# Designing a minibinder for a Bacteroidota general stress protein

Our target was a general stress protein from Bacteroidota with an FMN-binding split barrel domain, and the sequence may cover only one domain.

Target sequence: MSHIENLSNQEAIDKLKHLAEGADICLFTTALTILPLSTRPMSVSQVDEAGNLWFLSNKSSDKNLHIQADKRVQLFFSNKSKSEFLSVYGDASLFDNNRQKAEELWSPIAKAWFPGGLDDPELSVICVAPTEAYYWDTKHNKAITFFNVLAKAVKGENADDEGVQGKINVQIAEGFEP

We began with a helical minibinder of 75 residues: SDAARGMELWQRMIDLGKQHKRVRARIADGDGEDPAALEARADQLERDIFEANRQLREVIAQSGDALKDFFEPSQ

In silico complex, binder last:
Amino acid sequence: MSHIENLSNQEAIDKLKHLAEGADICLFTTALTILPLSTRPMSVSQVDEAGNLWFLSNKSSDKNLHIQADKRVQLFFSNKSKSEFLSVYGDASLFDNNRQKAEELWSPIAKAWFPGGLDDPELSVICVAPTEAYYWDTKHNKAITFFNVLAKAVKGENADDEGVQGKINVQIAEGFEP
Amino acid sequence: SDAARGMELWQRMIDLGKQHKRVRARIADGDGEDPAALEARADQLERDIFEANRQLREVIAQSGDALKDFFEPSQ
Repeated sequence: MSHIENLSNQEAIDKLKHLAEGADICLFTTALTILPLSTRPMSVSQVDEAGNLWFLSNKSSDKNLHIQADKRVQLFFSNKSKSEFLSVYGDASLFDNNRQKAEELWSPIAKAWFPGGLDDPELSVICVAPTEAYYWDTKHNKAITFFNVLAKAVKGENADDEGVQGKINVQIAEGFEP
Repeated sequence: SDAARGMELWQRMIDLGKQHKRVRARIADGDGEDPAALEARADQLERDIFEANRQLREVIAQSGDALKDFFEPSQ
């Protein structure tokens, strides 16, 4: 039987944030039921206090169209120099009408990609709410399972806002070598 | 190849963005270093980001925009 450990929500979020931000670039995969998989490199803009991963994107991109049709996404982060790897499965949602979040994510890179600023017609904000994550580092390989307990209690303020902050119950299971 | 050059430019933008975040954090924290030098460094990093982006957009245009979705905005 695999060893299951419950990390505190904050420890799980801190670990996810460390691994995602340490790698910078992920392979962001959409349209998971269609082969070959649709994947592109993306850099995570922020991992927030609830463990959601935030990205800027082009509204007209294939990934945005895929997310509208099927919210499920798979992210792979690799930090080869530290031998750290992270796999995140989750639900993506579009926060294009959330100006406050767009301002929070804004940067010189964003300004370079979106010359129209916060009103740029191509500016899109993607939130990925993790449901499962797996990580490997020099000491461990472990699974993290996220349960969106009472996700609606956090109270999304818009109809298409599926990235919610909430309490996350985490299960850690020891992986094994294939 | 155009794809290889595009990847180099995209990775350069990301590295510059990381450096910019670190400089901005030091400015915000009131680090004891020369504040004017930190602001100048942040300004130079911004110019370098814009130039790398300009070159990347040229690579994308040469590819007929087939690479547009491949090189995505990032923080």

The site spanned several structural elements of the target. Strands supplied I25 and the stretch from T39 to S43, a helix supplied P108, I109, K111, A112 and W113, and the charged D24, D62 and K63 lay nearby. All structures, and the effects judged from their interfaces, were computed rather than measured. At each step, a script made substitutions in the parent, the best binder so far.

## Step 1: E46L and E72R

The binder's E46, in helix 2, rested on target P108, while E72, in the tail loop, touched target M42 and formed a salt bridge with K63. With both replaced, predicted affinity was far lower, and no reliable pose emerged. Arginine beside a lysine may have turned attraction into repulsion, although E46L could also have contributed.

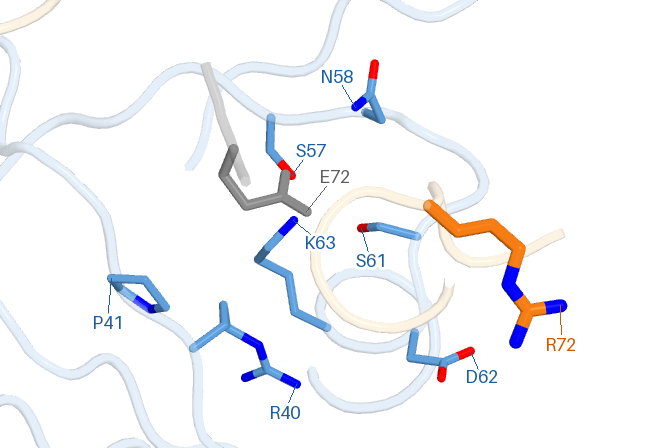
E72R laid onto the parent's pose near target R40, D62 and K63, with the old side chain gray, the new one orange and target residues blue. Dashes in these pictures mark polar contacts in a single prediction; a bond that most other predictions lack is treated as absent in the text.

## Step 2: F50V and E72F

F50, in helix 2, lay against target K111 and A112, and E72 still paired with target K63. The variant came out far behind in the prediction, without a dependable placement. Valine has less reach than phenylalanine, and an aromatic ring cannot form a salt bridge, so either loss might have mattered.

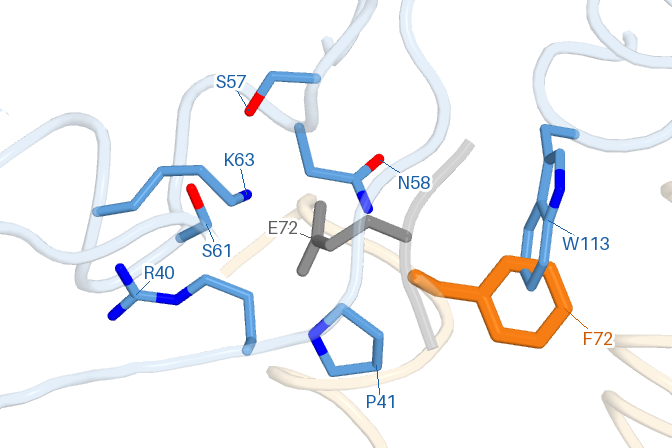
E72F laid onto the parent's pose, among target R40, P41 and K63.

## Step 3: M13E and E72D

M13, in helix 1, leaned on target W113, and E72 touched target M42 and K63. The modelled interface improved, and this pair was carried forward.

The pose shifted. E13 hydrogen-bonded to target W113 and met I109, while D72 had no consistent partner. Binder S74 reached target N58, the backbone of Q75 bonded to target K63, and D69 left the like-charged target D62. Binder R57 lost its bond to the W113 backbone, and P73 left target F114. A carboxylate can accept a hydrogen bond from tryptophan's ring NH, a plausible benefit, but neither substitution was tested alone.

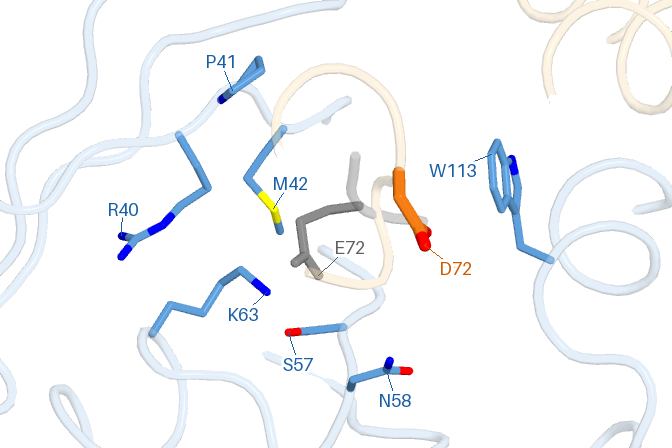
E72D with target R40, P41, M42 and K63.

## Step 4: D43E and S74N

The binder's D43, in helix 2, had no regular target contact, and S74, in the tail, touched target N58. The pair was predicted to be about neutral, so the parent stayed.

E43 remained unengaged. N74 hydrogen-bonded to target N58, and new backbone bonds joined the tail to target D62 and K63. However, binder K18 lost its salt bridge with target D24, perhaps offsetting those gains.

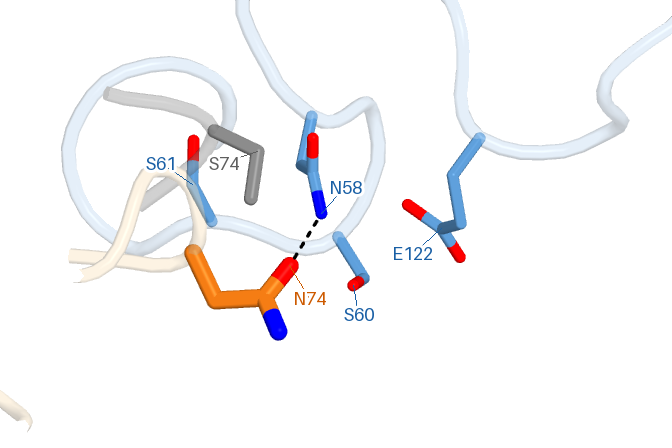
S74N near target N58, S60 and S61, with the old binder laid onto the new pose.

## Step 5: E13S and F50W

E13 bonded to target W113 and touched I109, while F50 covered target K111 and A112. The modelled interface deteriorated sharply, leaving no credible pose. Serine may have been too short to reach W113, or tryptophan too bulky against the target helix.

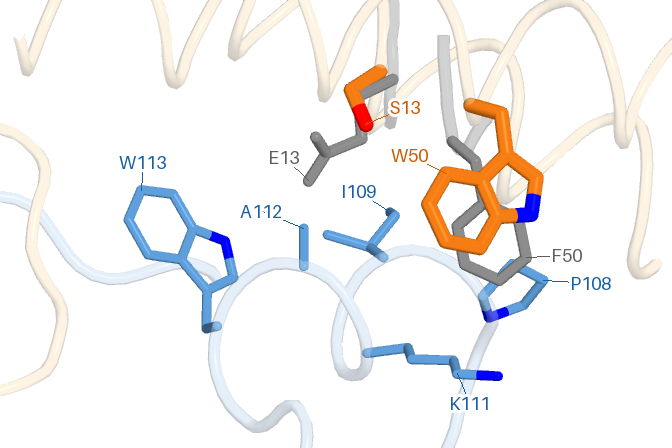
F50W and E13S beside target I109, K111, A112 and W113.

## Step 6: E13Y and F50A

The same binder positions changed again, E13 facing target I109 and W113, and F50 facing K111 and A112. Predicted affinity was much lower, and the placement was uncertain. Tyrosine put a large ring where a carboxylate had been, and alanine removed most of a nonpolar surface. Either could have been responsible.

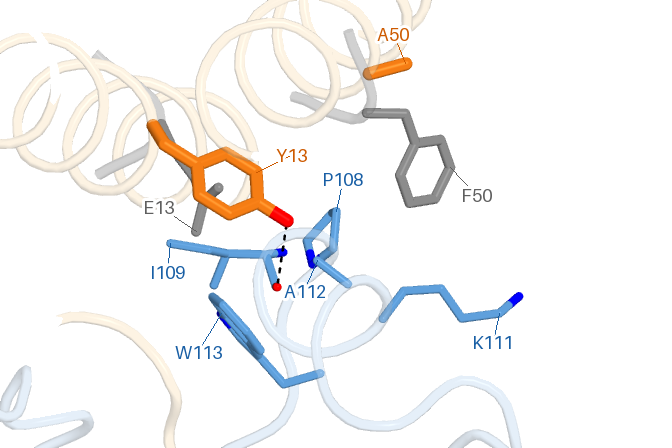
E13Y and F50A with target P108, I109, K111, A112 and W113.

## Step 7: I14P and N53D

I14, in helix 1, sat against target D24 and I25, and N53, in helix 2, against target A112. Together the substitutions were predicted to be strongly deleterious, with no trustworthy complex. Proline lacks the backbone NH a helix needs and may have distorted helix 1. Aspartate also brought charge to a nonpolar contact.

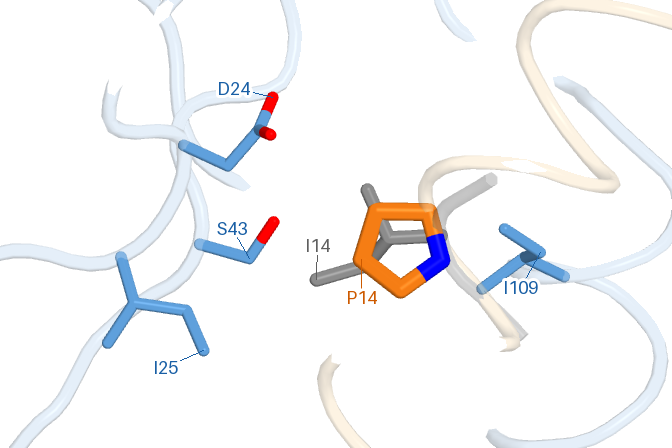
I14P laid onto the parent's pose, near target D24, I25 and S43.

## Step 8: P73L

P73, in the binder's tail, rested on target W113. Leucine came out ahead in the prediction and joined the parent.

L73 itself only grazed target N58 and W113. Elsewhere, binder W10 met target M42, Q11 hydrogen-bonded to target D24, and D72 reached target R40. The bonds from binder R57 to the target A112 backbone and from Q75 to target K63 disappeared. Leucine's own contacts hardly explained the gain; removing proline's backbone constraint may have let the tail settle differently.

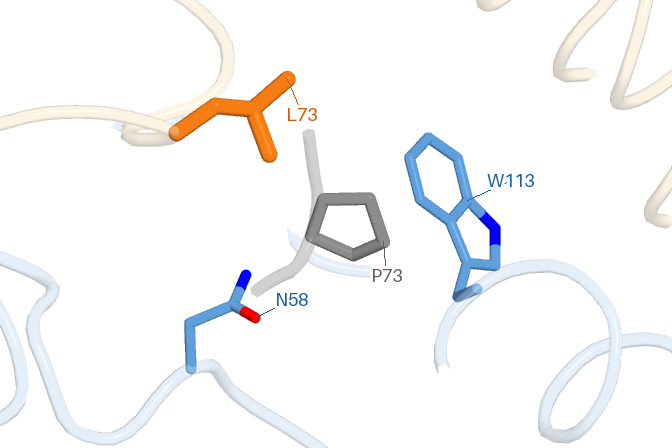
P73L beside target N58 and W113, with the old binder laid onto the new pose.

## Step 9: K18V and E46H

K18, in helix 1, formed a salt bridge with target D24, and E46 lay on target P108. Predicted affinity was far lower, and the model could not place the binder with confidence. Valine cannot pair with aspartate and suits helices poorly, but histidine's share of the effect remained unknown.

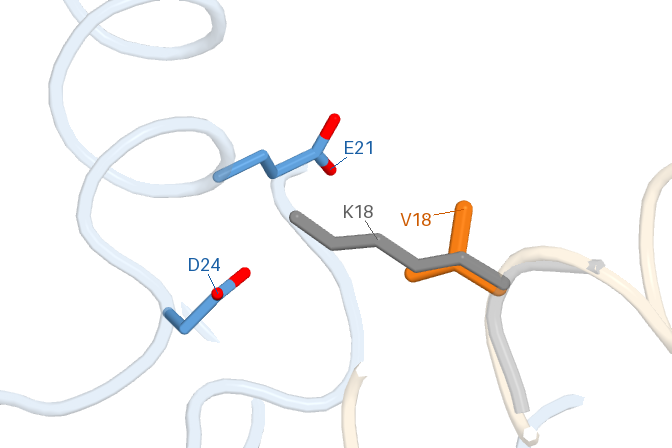
K18V laid onto the parent's pose, near target E21 and D24.

## Step 10: F50W and R57W

F50 now touched target P108, K111 and A112. Farther along helix 2, R57 lay against target W113 and, in this parent, bonded to its backbone. The variant fell well behind in the prediction and had no reliable pose. Two tryptophans may have crowded the target helix, and arginine's flexible reach to the backbone was gone.

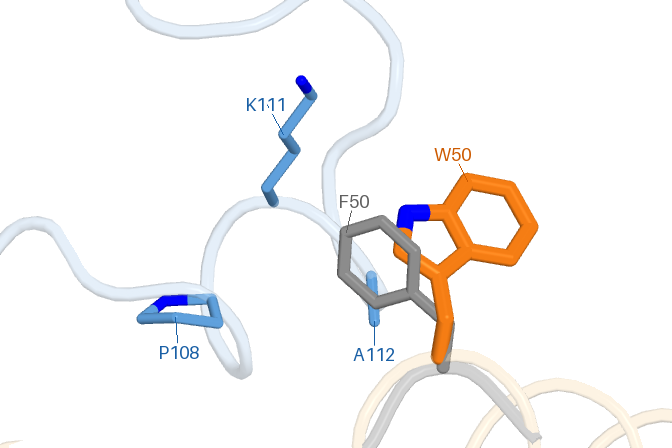
F50W laid onto the parent's pose, with target P108, K111 and A112.

## Step 11: I14W

I14 was still nestled against target D24 and I25. This single substitution was predicted to be highly deleterious, and no convincing pose remained. Here the effect belonged to one position: the space that accommodated isoleucine probably could not take a broad, rigid double ring.

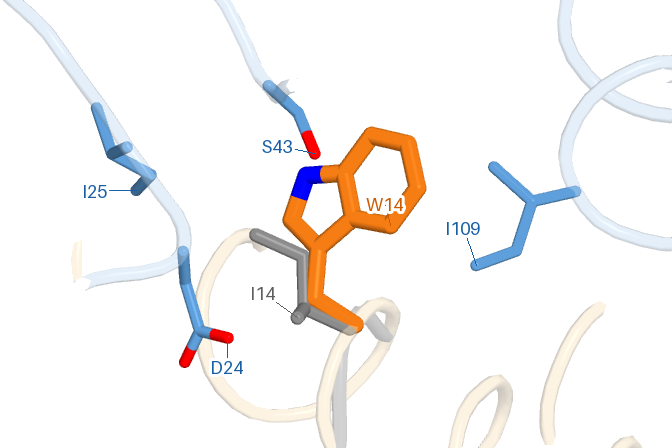
I14W laid onto the parent's pose, among target D24, I25, S43 and I109.

## Step 12: E46D and D72A

E46 touched target P108. In this parent, D72 formed salt bridges with target R40 and K63, touched S61, and hydrogen-bonded to the backbone of D62 and K63, despite sitting near D62's negative charge. The modelled interface deteriorated greatly, with no dependable placement. Alanine could sustain none of those side-chain polar interactions, a likely cost, though shortening E46 may have mattered too.

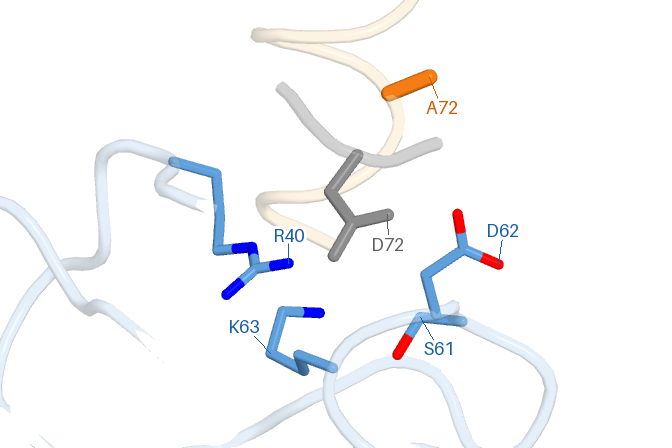
D72A with target R40, S61, D62 and K63.

## Step 13: G6A and W10F

In helix 1, G6 had no lasting target contact, while W10 covered target I25, P41 and M42. Predicted affinity was higher, and both substitutions entered the parent.

F10 kept those partners and added target S43, while A6 stayed clear of the target. Binder M7 gained target I25 and P41, and Q11 gained I25, although E13 left target I109. The smaller ring may have let the helix sit closer, and alanine may have stabilized it. Their contributions could not be separated.

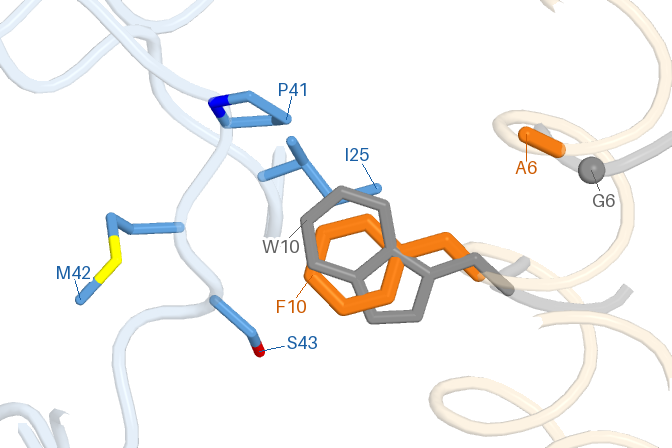
W10F and G6A with target I25, P41, M42 and S43.

## Step 14: N53L and Q75N

N53 rested on target A112, and the binder's last residue, Q75, just brushed target S60. The pair came out far behind in the prediction, without a credible complex. Since Q75 touched so little, N53L seemed the likelier cause, though the contacts did not reveal why leucine would fit poorly beside alanine.

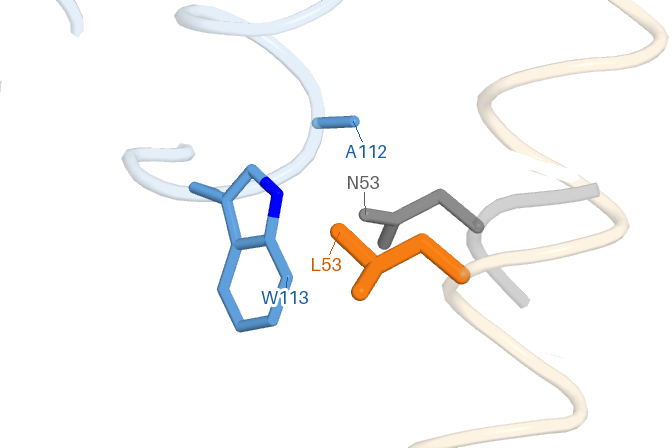
N53L next to target A112 and W113.

## Step 15: N53M and F70S

N53 again faced target A112, while F70, in helix 3, lay on target P41. The substitutions were predicted to be strongly deleterious, and the pose was unresolved. Aromatic rings stack well on proline, and serine gave up that surface. Still, every variant at position 53 had fared badly, so methionine was also suspect.

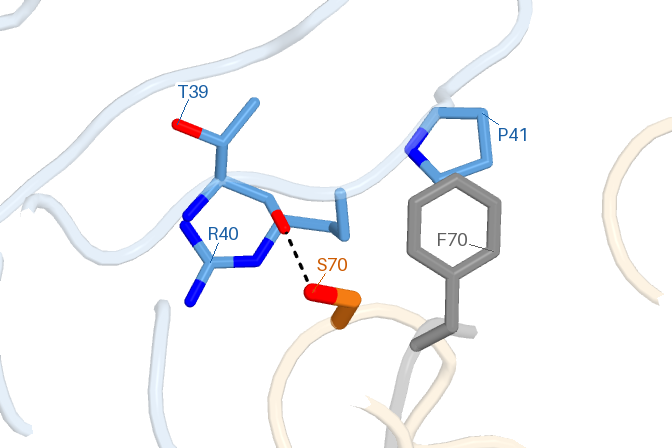
F70S near target T39, R40 and P41.

## Step 16: E13W and F71L

E13 touched and hydrogen-bonded to target W113, and F71, in helix 3, contacted target P41. Predicted affinity was much lower, with no reliable placement. Tryptophan could not replace glutamate as an acceptor and may have crowded W113, while leucine removed a ring from beside P41.

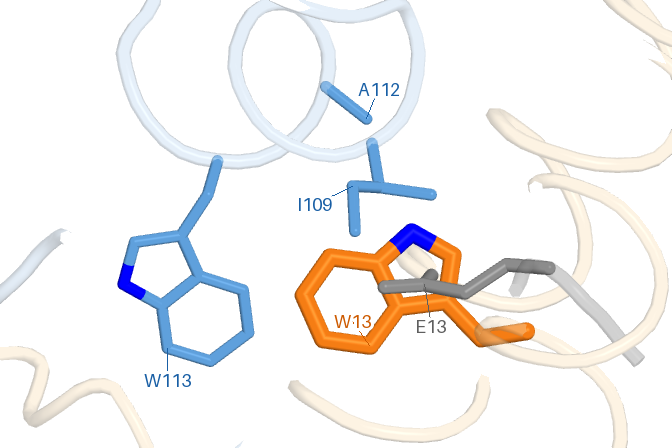
E13W with target I109, A112 and W113.

## Step 17: K18L

K18 still held its salt bridge with target D24. With leucine there, the modelled interface deteriorated markedly.

L18 scarcely reached D24, and the losses spread along helix 1: M7 left target I25, and F10 left target S43. Lysine probably helped position the helix. Because step 4 lost this bridge with little net change, other contacts may sometimes compensate.

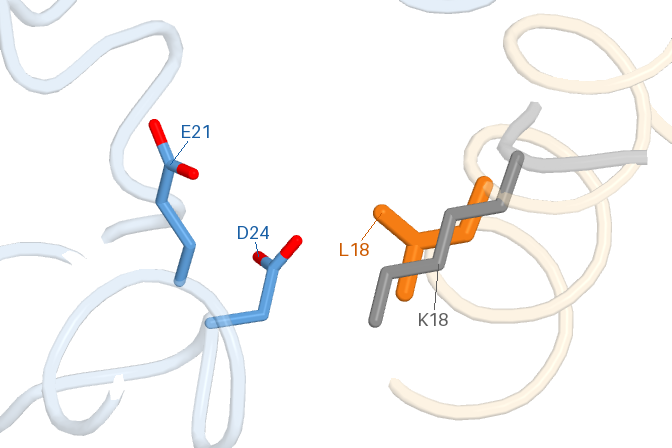
K18L beside target E21 and D24.

## The final design and what this target wants

The best design came from step 13 and carried G6A, W10F, M13E, E72D and P73L. It finished far ahead of the start in the prediction, with a confidently modelled interface.

Final sequence: SDAARAMELFQREIDLGKQHKRVRARIADGDGEDPAALEARADQLERDIFEANRQLREVIAQSGDALKDFFDLSQ

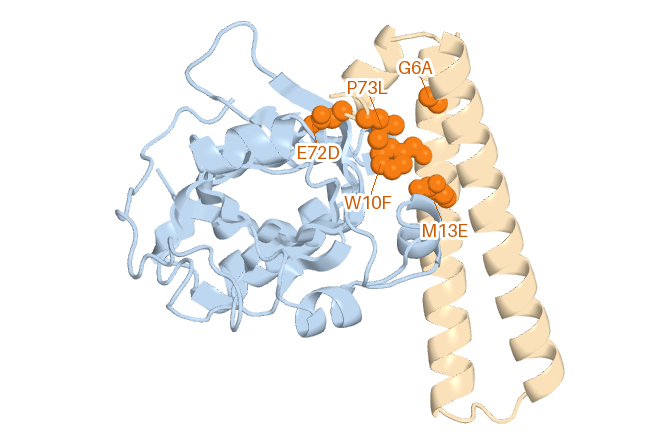
The final complex, with the target pale blue, the binder pale orange and side chains that differ from the start as orange spheres.

The predictions favored a nonpolar face on binder helix 1, with M7, F10 and I14 over the target's strands around I25, and a positive K18 opposite target D24. Single substitutions gave the clearest guidance: avoid tryptophan at 14 and leucine at 18, and prefer leucine to proline at 73 in the tail.

Evidence elsewhere came from paired substitutions and was less certain. It favored glutamate at binder position 13 for target W113, a short acidic residue at 72 for target R40 and K63, and phenylalanines at 70 and 71 against target P41. On helix 2, it favored keeping E46 by target P108, a medium-sized ring at 50 over K111 and A112, a small neutral amide at 53, and arginine at 57 reaching the W113 backbone. Overall, the predictions favored closely fitted side chains and complementary charges, and disfavored added bulk at the contacts, proline within helix 1, and removing the charges that faced the target's D24, R40 and K63.